# Minibinder swaps against the flagellar secretion chaperone FliS

The target was the flagellar secretion chaperone FliS from Spirochaetota.

Target sequence: MAYQQSSVSAYRQTSVKTASQGRIIVMLYDEALRQIDAAETLLAESSRELDKINNALVKAQDIVTELMVSLDLEQGGEIARNLLRLYLFFNDRLMEANVKKEQEPLREVRGLMVNLRDAWKQIEGQSPDGRSVPTGGGVNIAG

Starting binder: SLIALLRLYAAIYYSMVYVKPREGEEVDLEEAIEYYEEVLEMSDDDDEGARERLRKLREMMRRRR

The two are predicted to dock like this:
Amino acid sequence: MAYQQSSVSAYRQTSVKTASQGRIIVMLYDEALRQIDAAETLLAESSRELDKINNALVKAQDIVTELMVSLDLEQGGEIARNLLRLYLFFNDRLMEANVKKEQEPLREVRGLMVNLRDAWKQIEGQSPDGRSVPTGGGVNIAG
Amino acid sequence: SLIALLRLYAAIYYSMVYVKPREGEEVDLEEAIEYYEEVLEMSDDDDEGARERLRKLREMMRRRR
């Protein structure tokens, strides 16, 4: 314990223990997936609604960017760096799909994001409430 | 719990396999395989998704030799 009163680990532990962080991450994933699915549906129908396709994919990219900037690269180590590379890849593939109006990059990103979202949801379930857990090792990866 | 964290790590490393068709840097397939093997061990083989992904990773490893 370095300091008792201010920048002490209690806030770090609270941030790992709060279900609200895990819930926010899952909600962001779900919203991005919803936008990707909407764009894919329009593309599969050969829709001429290019503005709607563009808006959905730009919003999905914005959400992925929010996940990216929420990463704790200082504390998250290799896992956080890998997530950063994944989110950059997702945004590149979403941009490619939008520019070329292609479904395949969307299907690829969708499958990978669903797998990640499911894993985050299981972590969310381990901190079922805001009840403080005594000090201990937590996960500080955020994103 | 430890198994939830292992599932996250497995998902991340699995996804990294798809990130690098052109980077020249190879993702360690062994790392992704090891995480899914641990997930299956801790879930008493009761994780169909992990089993399917492990099978795909092992096939990829055979092809890259």
């Amino acid at each position: 314990m370095a300091y008792q009163q201010s920048s002490v680990s209690a806030y770090r532990q609270t941030s790992v223990k709060t279900a609200s962080q895990g819930r926010i991450i899952v909600m962001l994933y779900d919203e991005a997936l919803r936008q990707i699915d909407a764009a894919e549906t329009l593309l599969a129908e050969s829709s001429r609604e290019l503005d709607k396709i563009n808006n959905a994919l730009v919003k999905a990219q914005d959400i992925v960017t929010e996940l990216m900037v929420s990463l704790d690269l200082e504390q998250g180590g290799e896992i956080a760096r890998n997530l950063l590379r994944l989110y950059l890849f997702f945004n590149d593939r979403l941009m490619e799909a939008n520019v070329k109006k292609e479904q395949e990059p969307l299907r690829e990103v969708r499958g990978l994001m669903v797998n990640l979202r499911d894993a985050w949801k299981q972590i969310e379930g381990q901190s079922p409430d805001g009840r403080s857990v005594p000090t201990g090792g937590g996960v500080n990866i955020a994103g | 719990s430890l198994i939830a964290l292992l599932r996250l790590y497995a998902a991340i490393y699995y996804s990294m396999v798809y990130v690098k068709p052109r980077e020249g840097e190879e993702v360690d397939l062994e790392e992704a395989i090891e995480y899914y093997e641990e997930v299956l061990e801790m879930s008493d083989d009761d994780d169909e998704g992990a089993r399917e992904r492990l099978r795909k990773l092992r096939e990829m490893m055979r092809r890259r030799r």

All structures and binding effects here were computed rather than measured, and may be mistaken.

## Trial 1: A4->L

Binder A4, in helix 1, rested against target Q122 and I123. With leucine there, the design scored below the parent.

L4 touched Q122 but no longer I123, and binder R7 lost its hydrogen bond to Q122. The larger side chain probably crowded a spot where alanine fitted.

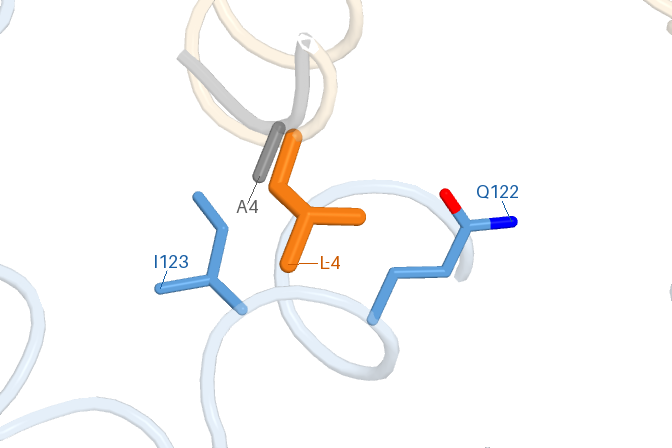
A4->L near target Q122 and I123, with the old binder laid onto the new pose, the old side chain gray, the new one orange and target residues blue. Here and below, any dashes link polar atoms that lie close in one sampled model; the description keeps to bonds found in a majority of the models.

## Trial 2: S1->M/S15->T/K20->E/R53->A

Binder S1 and R53 hydrogen-bonded to target Q126 and N115, respectively. Binder S15 lay against target L86 and L112, and binder K20 sat beside the like-charged target R85. Predicted binding was greatly reduced.

The variant could not be placed reliably, so no contacts explained the result. Glutamate might have complemented R85, but any such benefit did not rescue the combination.

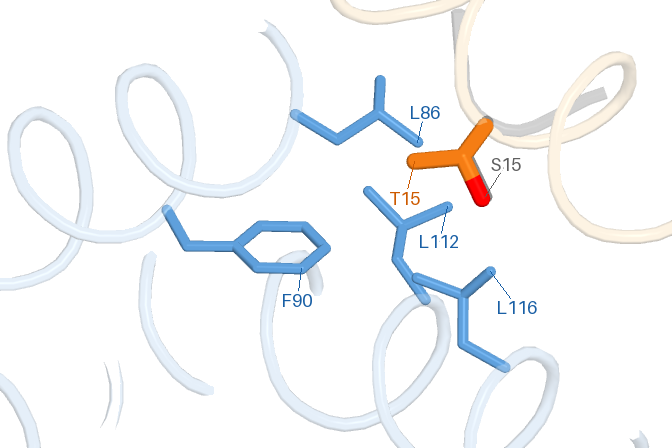
S15->T with target L86, F90, L112 and L116.

## Trial 3: L5->I/R7->H/L8->R/S15->T

Binder L5 touched target V139, and binder R7 hydrogen-bonded to target Q122. Binder L8 nestled against target A119, W120 and I123, while binder S15 met target L86 and L112. The variant was expected to be a much weaker binder.

No dependable pose emerged. Putting a charged arginine against the hydrophobic W120 patch was a plausible cause, although the trial did not isolate it.

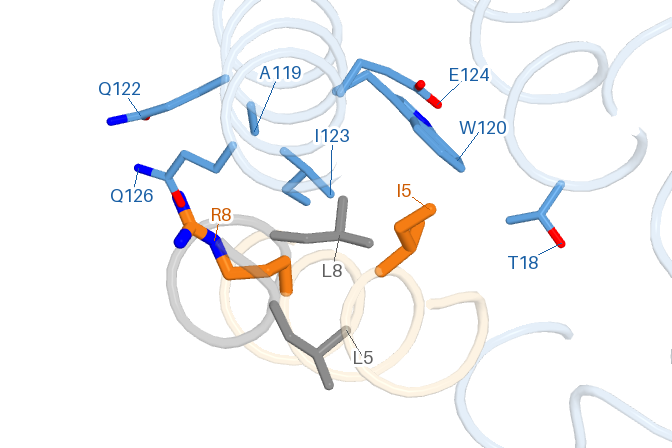
L8->R and L5->I with target residues including A119, W120 and I123.

## Trial 4: L8->T

This swap changed only the binder leucine facing target A119, W120 and I123. The design scored far below the parent.

Its position on the target became uncertain. Threonine is shorter, more polar and less suited to a helix than leucine, so it probably covered this hydrophobic patch poorly.

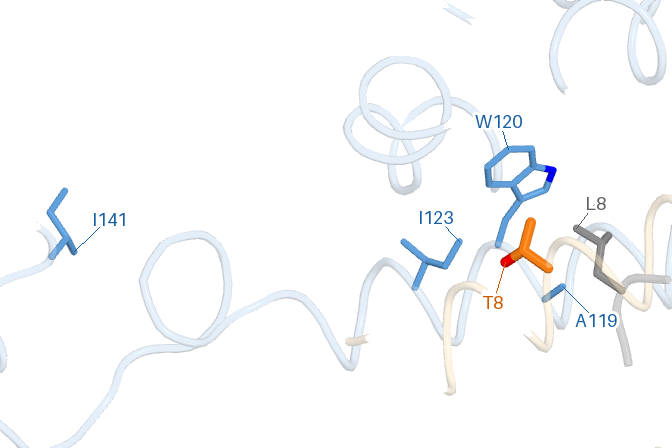
L8->T with target A119, W120, I123 and I141.

## Trial 5: R7->E/S15->D/K20->H/R53->G

The binder arginines R7 and R53 hydrogen-bonded to target Q122 and N115, respectively. Binder S15 contacted target L86 and L112, and binder K20 contacted target R85. Together, the swaps were predicted to destabilize the complex severely.

There was no trustworthy pose to inspect. An aspartate between leucines, the loss of both arginines or a helix-loosening glycine could each have contributed.

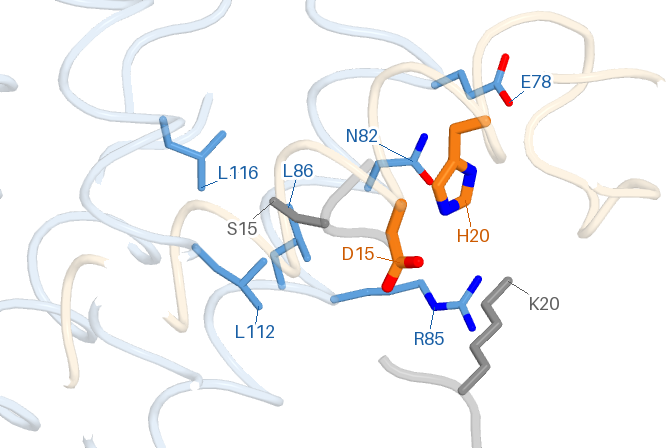
S15->D and K20->H, laid onto the parent's pose, with target residues including R85, L86 and L112.

## Trial 6: Y18->T

Binder Y18, late in helix 1, leaned on target L112. By the model, the threonine variant was far less likely to bind.

This swap alone left the binder without a well-defined placement. The large ring probably supplied coverage that a short, branched side chain could not.

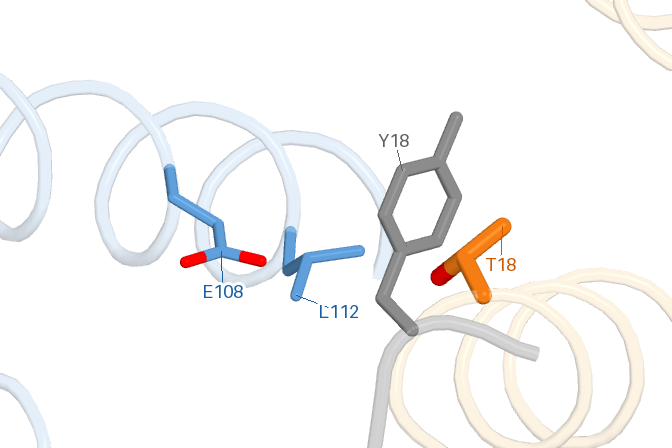
Y18->T with target E108 and L112.

## Trial 7: L2->Y/L8->A/I12->Q/R53->E

Binder L2 had no consistent target contact. Binder L8 occupied the target's W120 patch, binder I12 touched target I79 and L83, and binder R53 hydrogen-bonded to target N115. Predicted binding was sharply reduced.

New contacts could not be assigned reliably. Shrinking position 8 while making position 12 polar likely stripped much of the hydrophobic face from helix 1, though no swap was isolated.

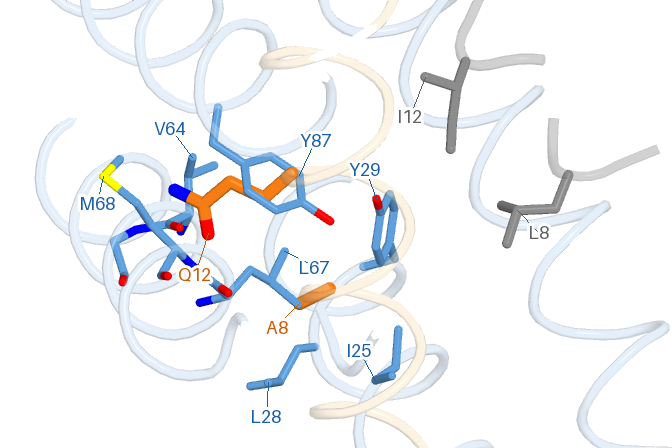
I12->Q and L8->A, laid onto the parent's pose, with target residues including I25, Y29 and M68.

## Trial 8: R7->A/L8->F/Y9->W/Y36->Q

Binder R7 and Y36, the latter in helix 2, hydrogen-bonded to target Q122 and N115, respectively. Binder L8 sat on the target's W120 patch and binder Y9 on target I79. The combination scored far below the parent.

The modelled arrangement was unreliable. Replacing both hydrogen-bonding residues or enlarging two neighbors at once might have been responsible, so the result said little about any single swap.

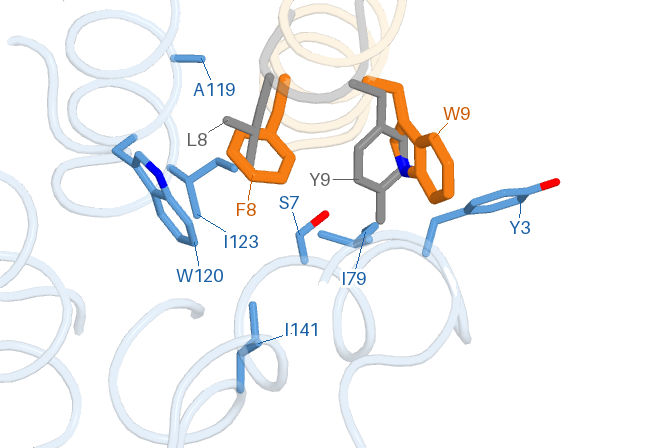
L8->F and Y9->W with target residues including I79, W120 and I123.

## Trial 9: L8->K/Y9->T/A11->I/M16->E

Binder L8 and Y9 met the target's W120 patch and I79, respectively. Binder A11 fitted against target N115 and L116, and binder M16 spanned target N82, R85 and L86. The result was expected to be a far weaker binder.

No convincing pose was found. Two new charges on a largely hydrophobic face, plus extra bulk at position 11, offered possible explanations.

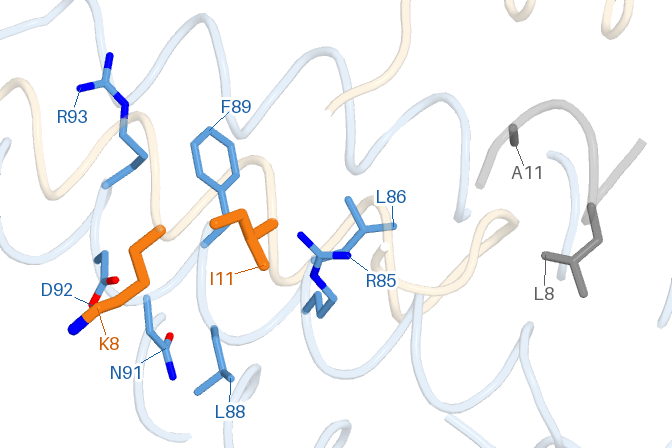
L8->K and A11->I, laid onto the parent's pose, with target residues including R85, L86 and F89.

## Trial 10: R7->Q/L8->M/K20->A/R53->H

Binder R7 and R53 hydrogen-bonded to target Q122 and N115, binder L8 covered the target's W120 patch, and binder K20 bordered target R85. Predicted binding was reduced.

Binder M8 kept leucine's contacts and H53 kept the hydrogen bond, but Q7 only grazed target A119 and Q122, and binder A20 hardly reached R85. Binder I12 gained contact with target N82, while binder R22 met target F89 and approached the like-charged R93. Methionine plausibly preserved the hydrophobic fit, and the missing Q122 bond may have contributed to the decline.

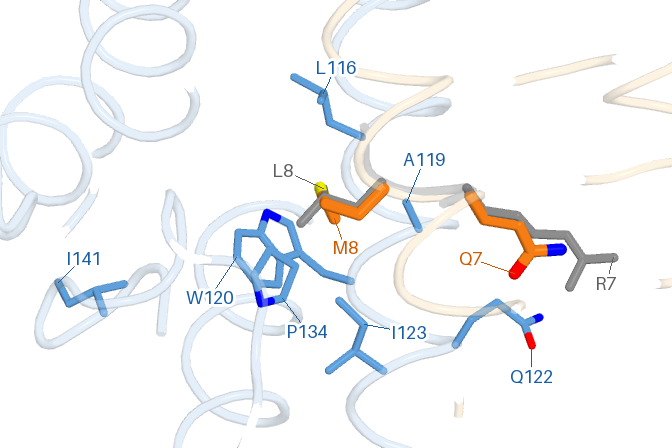
L8->M and R7->Q with target residues including A119, W120, Q122 and I123.

## Trial 11: S1->Q/L5->V/M16->Q/R53->S

Binder S1 hydrogen-bonded to target Q126 through both backbone and side chain. Binder L5 touched target V139, binder M16 spanned target N82, R85 and L86, and binder R53 bonded to target N115. The swaps were predicted to destabilize the complex.

Of the Q126 bonds, binder Q1 kept only the backbone one. Binder V5 had no lasting contact, S53 merely brushed N115, and Q16 traded methionine's packing for a hydrogen bond to N82. Binder R7 moved its bond from target Q122 to N115, and binder Y13 lost its bond to target E78. The new contacts apparently did not repay these scattered losses.

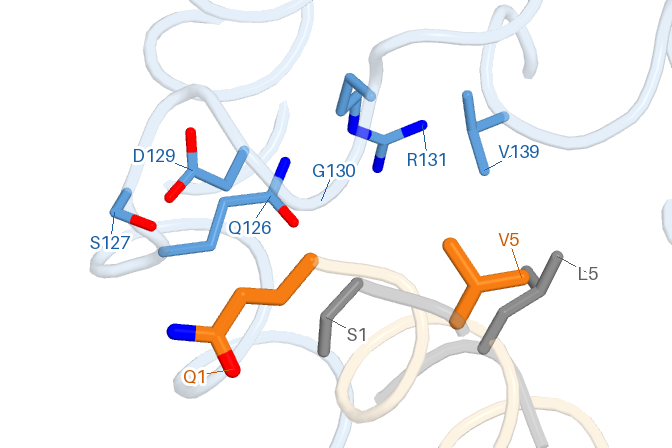
S1->Q and L5->V with target residues including Q126 and V139.

## Trial 12: A4->I/Y13->R/Y14->I/M16->N

Binder A4 touched target Q122 and I123, and binder Y13 hydrogen-bonded to target E78. Binder Y14 lay on target L112, and binder M16 on target N82, R85 and L86. The model made this variant much less likely to bind.

Its placement was too uncertain to interpret. Bulk at position 4 may have hurt as in trial 1, as may the shorter side chains at 14 and 16.

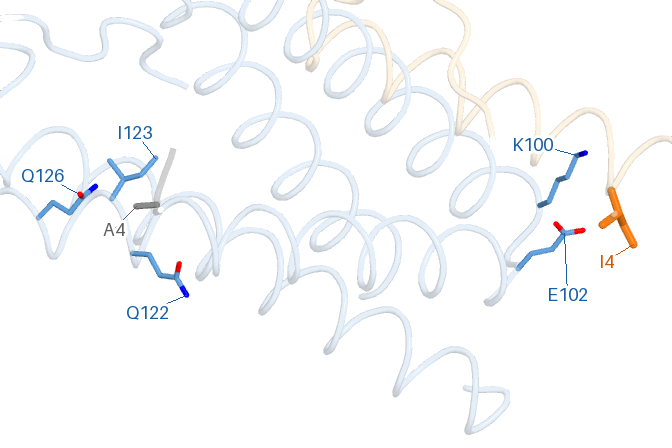
A4->I, laid onto the parent's pose, with target residues including Q122, I123 and Q126.

## Trial 13: S1->D/A11->S/Y14->F/Y18->G

Binder S1 bonded to target Q126, binder A11 met target N115 and L116, and both binder tyrosines touched target L112. The variant scored far below the parent.

It had no credible pose. Given trial 6, removing the Y18 ring was a likely contributor, although the other swaps could not be cleared.

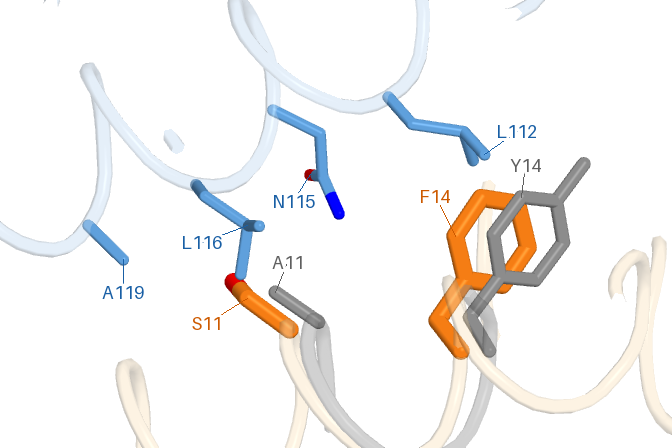
A11->S and Y14->F with target L112, N115, L116 and A119.

## Trial 14: L8->F

Binder L8, which contacted target A119, W120 and I123, was the only residue changed. Predicted binding was improved, and this design became the parent.

F8 kept those contacts and also reached target I79, suggesting that the ring covered more hydrophobic surface. Binder R22 gained contact with target F89 and a salt bridge to target D92, while nearing the like-charged R93. Binder Y13 lost its bond to target E78. The drop in trial 8 therefore seemed to depend on the swaps accompanying phenylalanine.

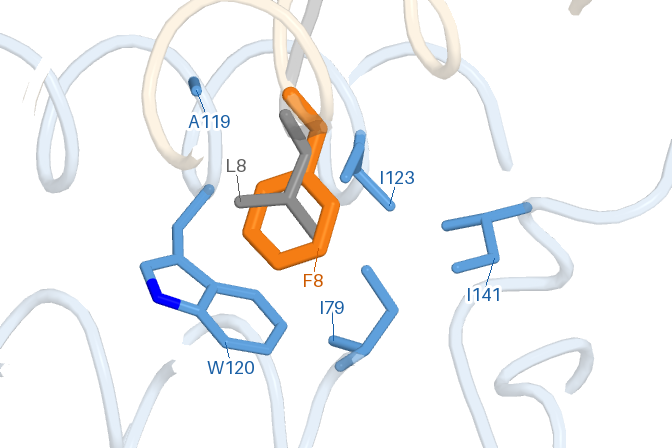
L8->F with target I79, A119, W120, I123 and I141.

## Trial 15: I3->L/F8->L/G49->N/R53->M

Binder I3 and G49 had no regular target contacts. Binder F8 touched target I79 and the W120 patch, and binder R53, in helix 3, hydrogen-bonded to target N115. The variant scored above the parent, and all four swaps were carried forward.

Binder N49 now hydrogen-bonded to N115, while M53 rested against it. Binder L8 gave up I79 but, like binder L5, touched target S7, and binder L3 made no steady contact. Sharing N115 between two residues may have helped, as may replacing a helical glycine. The trial did not show that leucine itself outperformed phenylalanine.

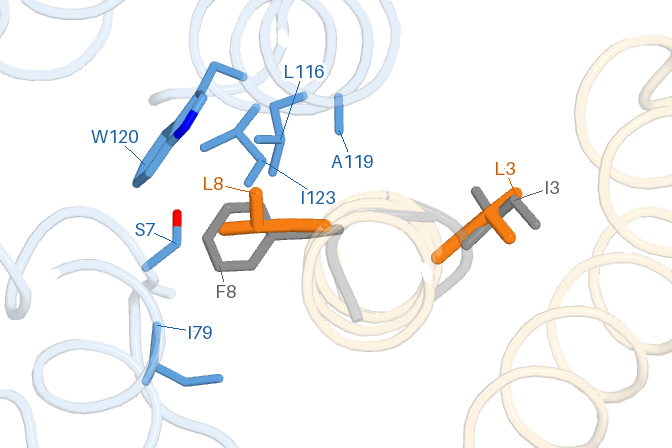
F8->L and I3->L with target residues including S7, I79, W120 and I123.

## Trial 16: M16->V

In this parent, binder M16 lay along target N82 and R85. Valine was predicted to destabilize the complex greatly.

V16 touched target N82 and L86 but not R85, which the like-charged binder K20 now approached. Binder Y18 and R22 both lost target F89, although Y18 gained a hydrogen bond to target E108. Short, beta-branched valine probably lacked methionine's reach and suited the helix less well, disturbing the packing nearby.

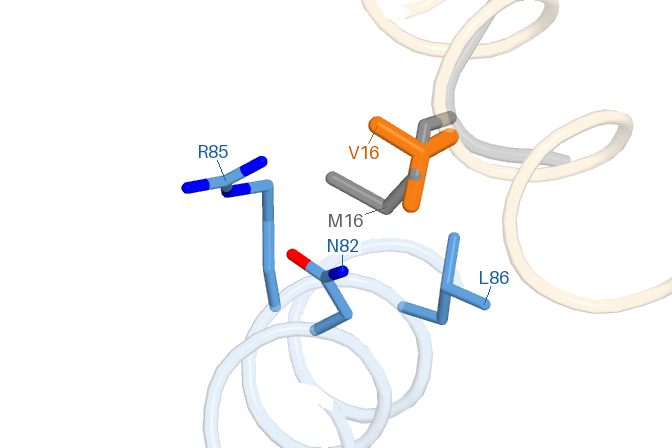
M16->V with target N82, R85 and L86.

## Trial 17: L6->K/R7->V/L8->A/Y18->V

Binder L6 had no persistent target contact, and binder R7 bonded to target Q122. Binder L8 met target S7 and the W120 patch, while binder Y18 touched target F89, E108 and L112. The variant was expected to be a much weaker binder.

No reliable pose remained. Shortening both L8 and Y18 was the likeliest cause, in keeping with trials 4 and 6.

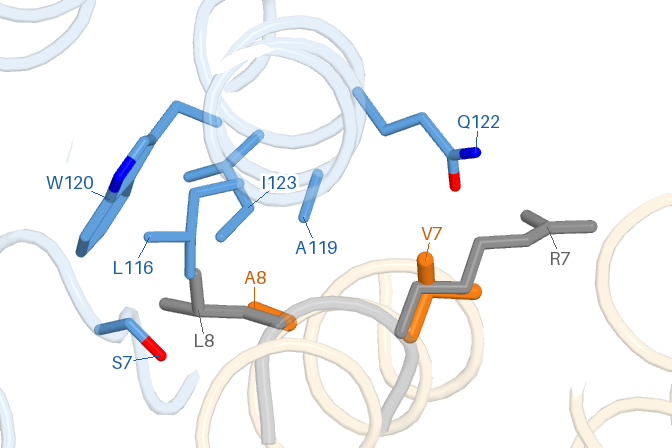
L8->A and R7->V with target residues including S7, W120, Q122 and I123.

## The best design and what the predictions favored

The best design came from trial 15 and scored far above the start, with a confidently predicted interface. It carried I3->L/G49->N/R53->M, position 8 having returned to leucine.

Final binder: SLLALLRLYAAIYYSMVYVKPREGEEVDLEEAIEYYEEVLEMSDDDDENAREMLRKLREMMRRRR

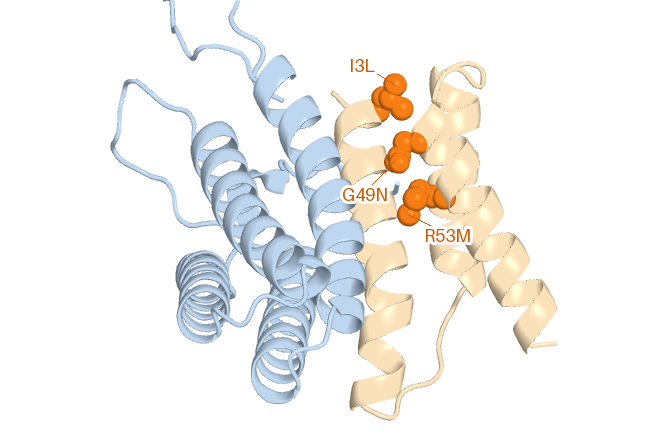
The whole final complex, with the target pale blue, the binder pale orange and side chains that differ from the start as orange spheres.

The predictions favored a mostly hydrophobic helix 1 lying across the target's helices. The clearest preference was for a sizeable nonpolar residue, leucine or phenylalanine, at binder position 8 against target A119, W120 and I123. Single swaps also supported a small alanine at binder position 4 beside target I123, a long methionine at 16 along target N82 and R85, and tyrosine at 18 against target F89, E108 and L112. Binder A11, I12 and S15 filled out this face but were changed only in groups.

Around that core, the best model had hydrogen bonds from binder S1, R7 and Y13 to target Q126, Q122 and E78, respectively, and salt bridges from binder E23 and E25 to target R85. Binder Y36 and N49 hydrogen-bonded to target N115, with binder M53 alongside, though none of these contacts was tested alone. The predictions disfavored added bulk at position 4, short beta-branched residues at 8, 16 or 18, and combinations that put charge on the hydrophobic face.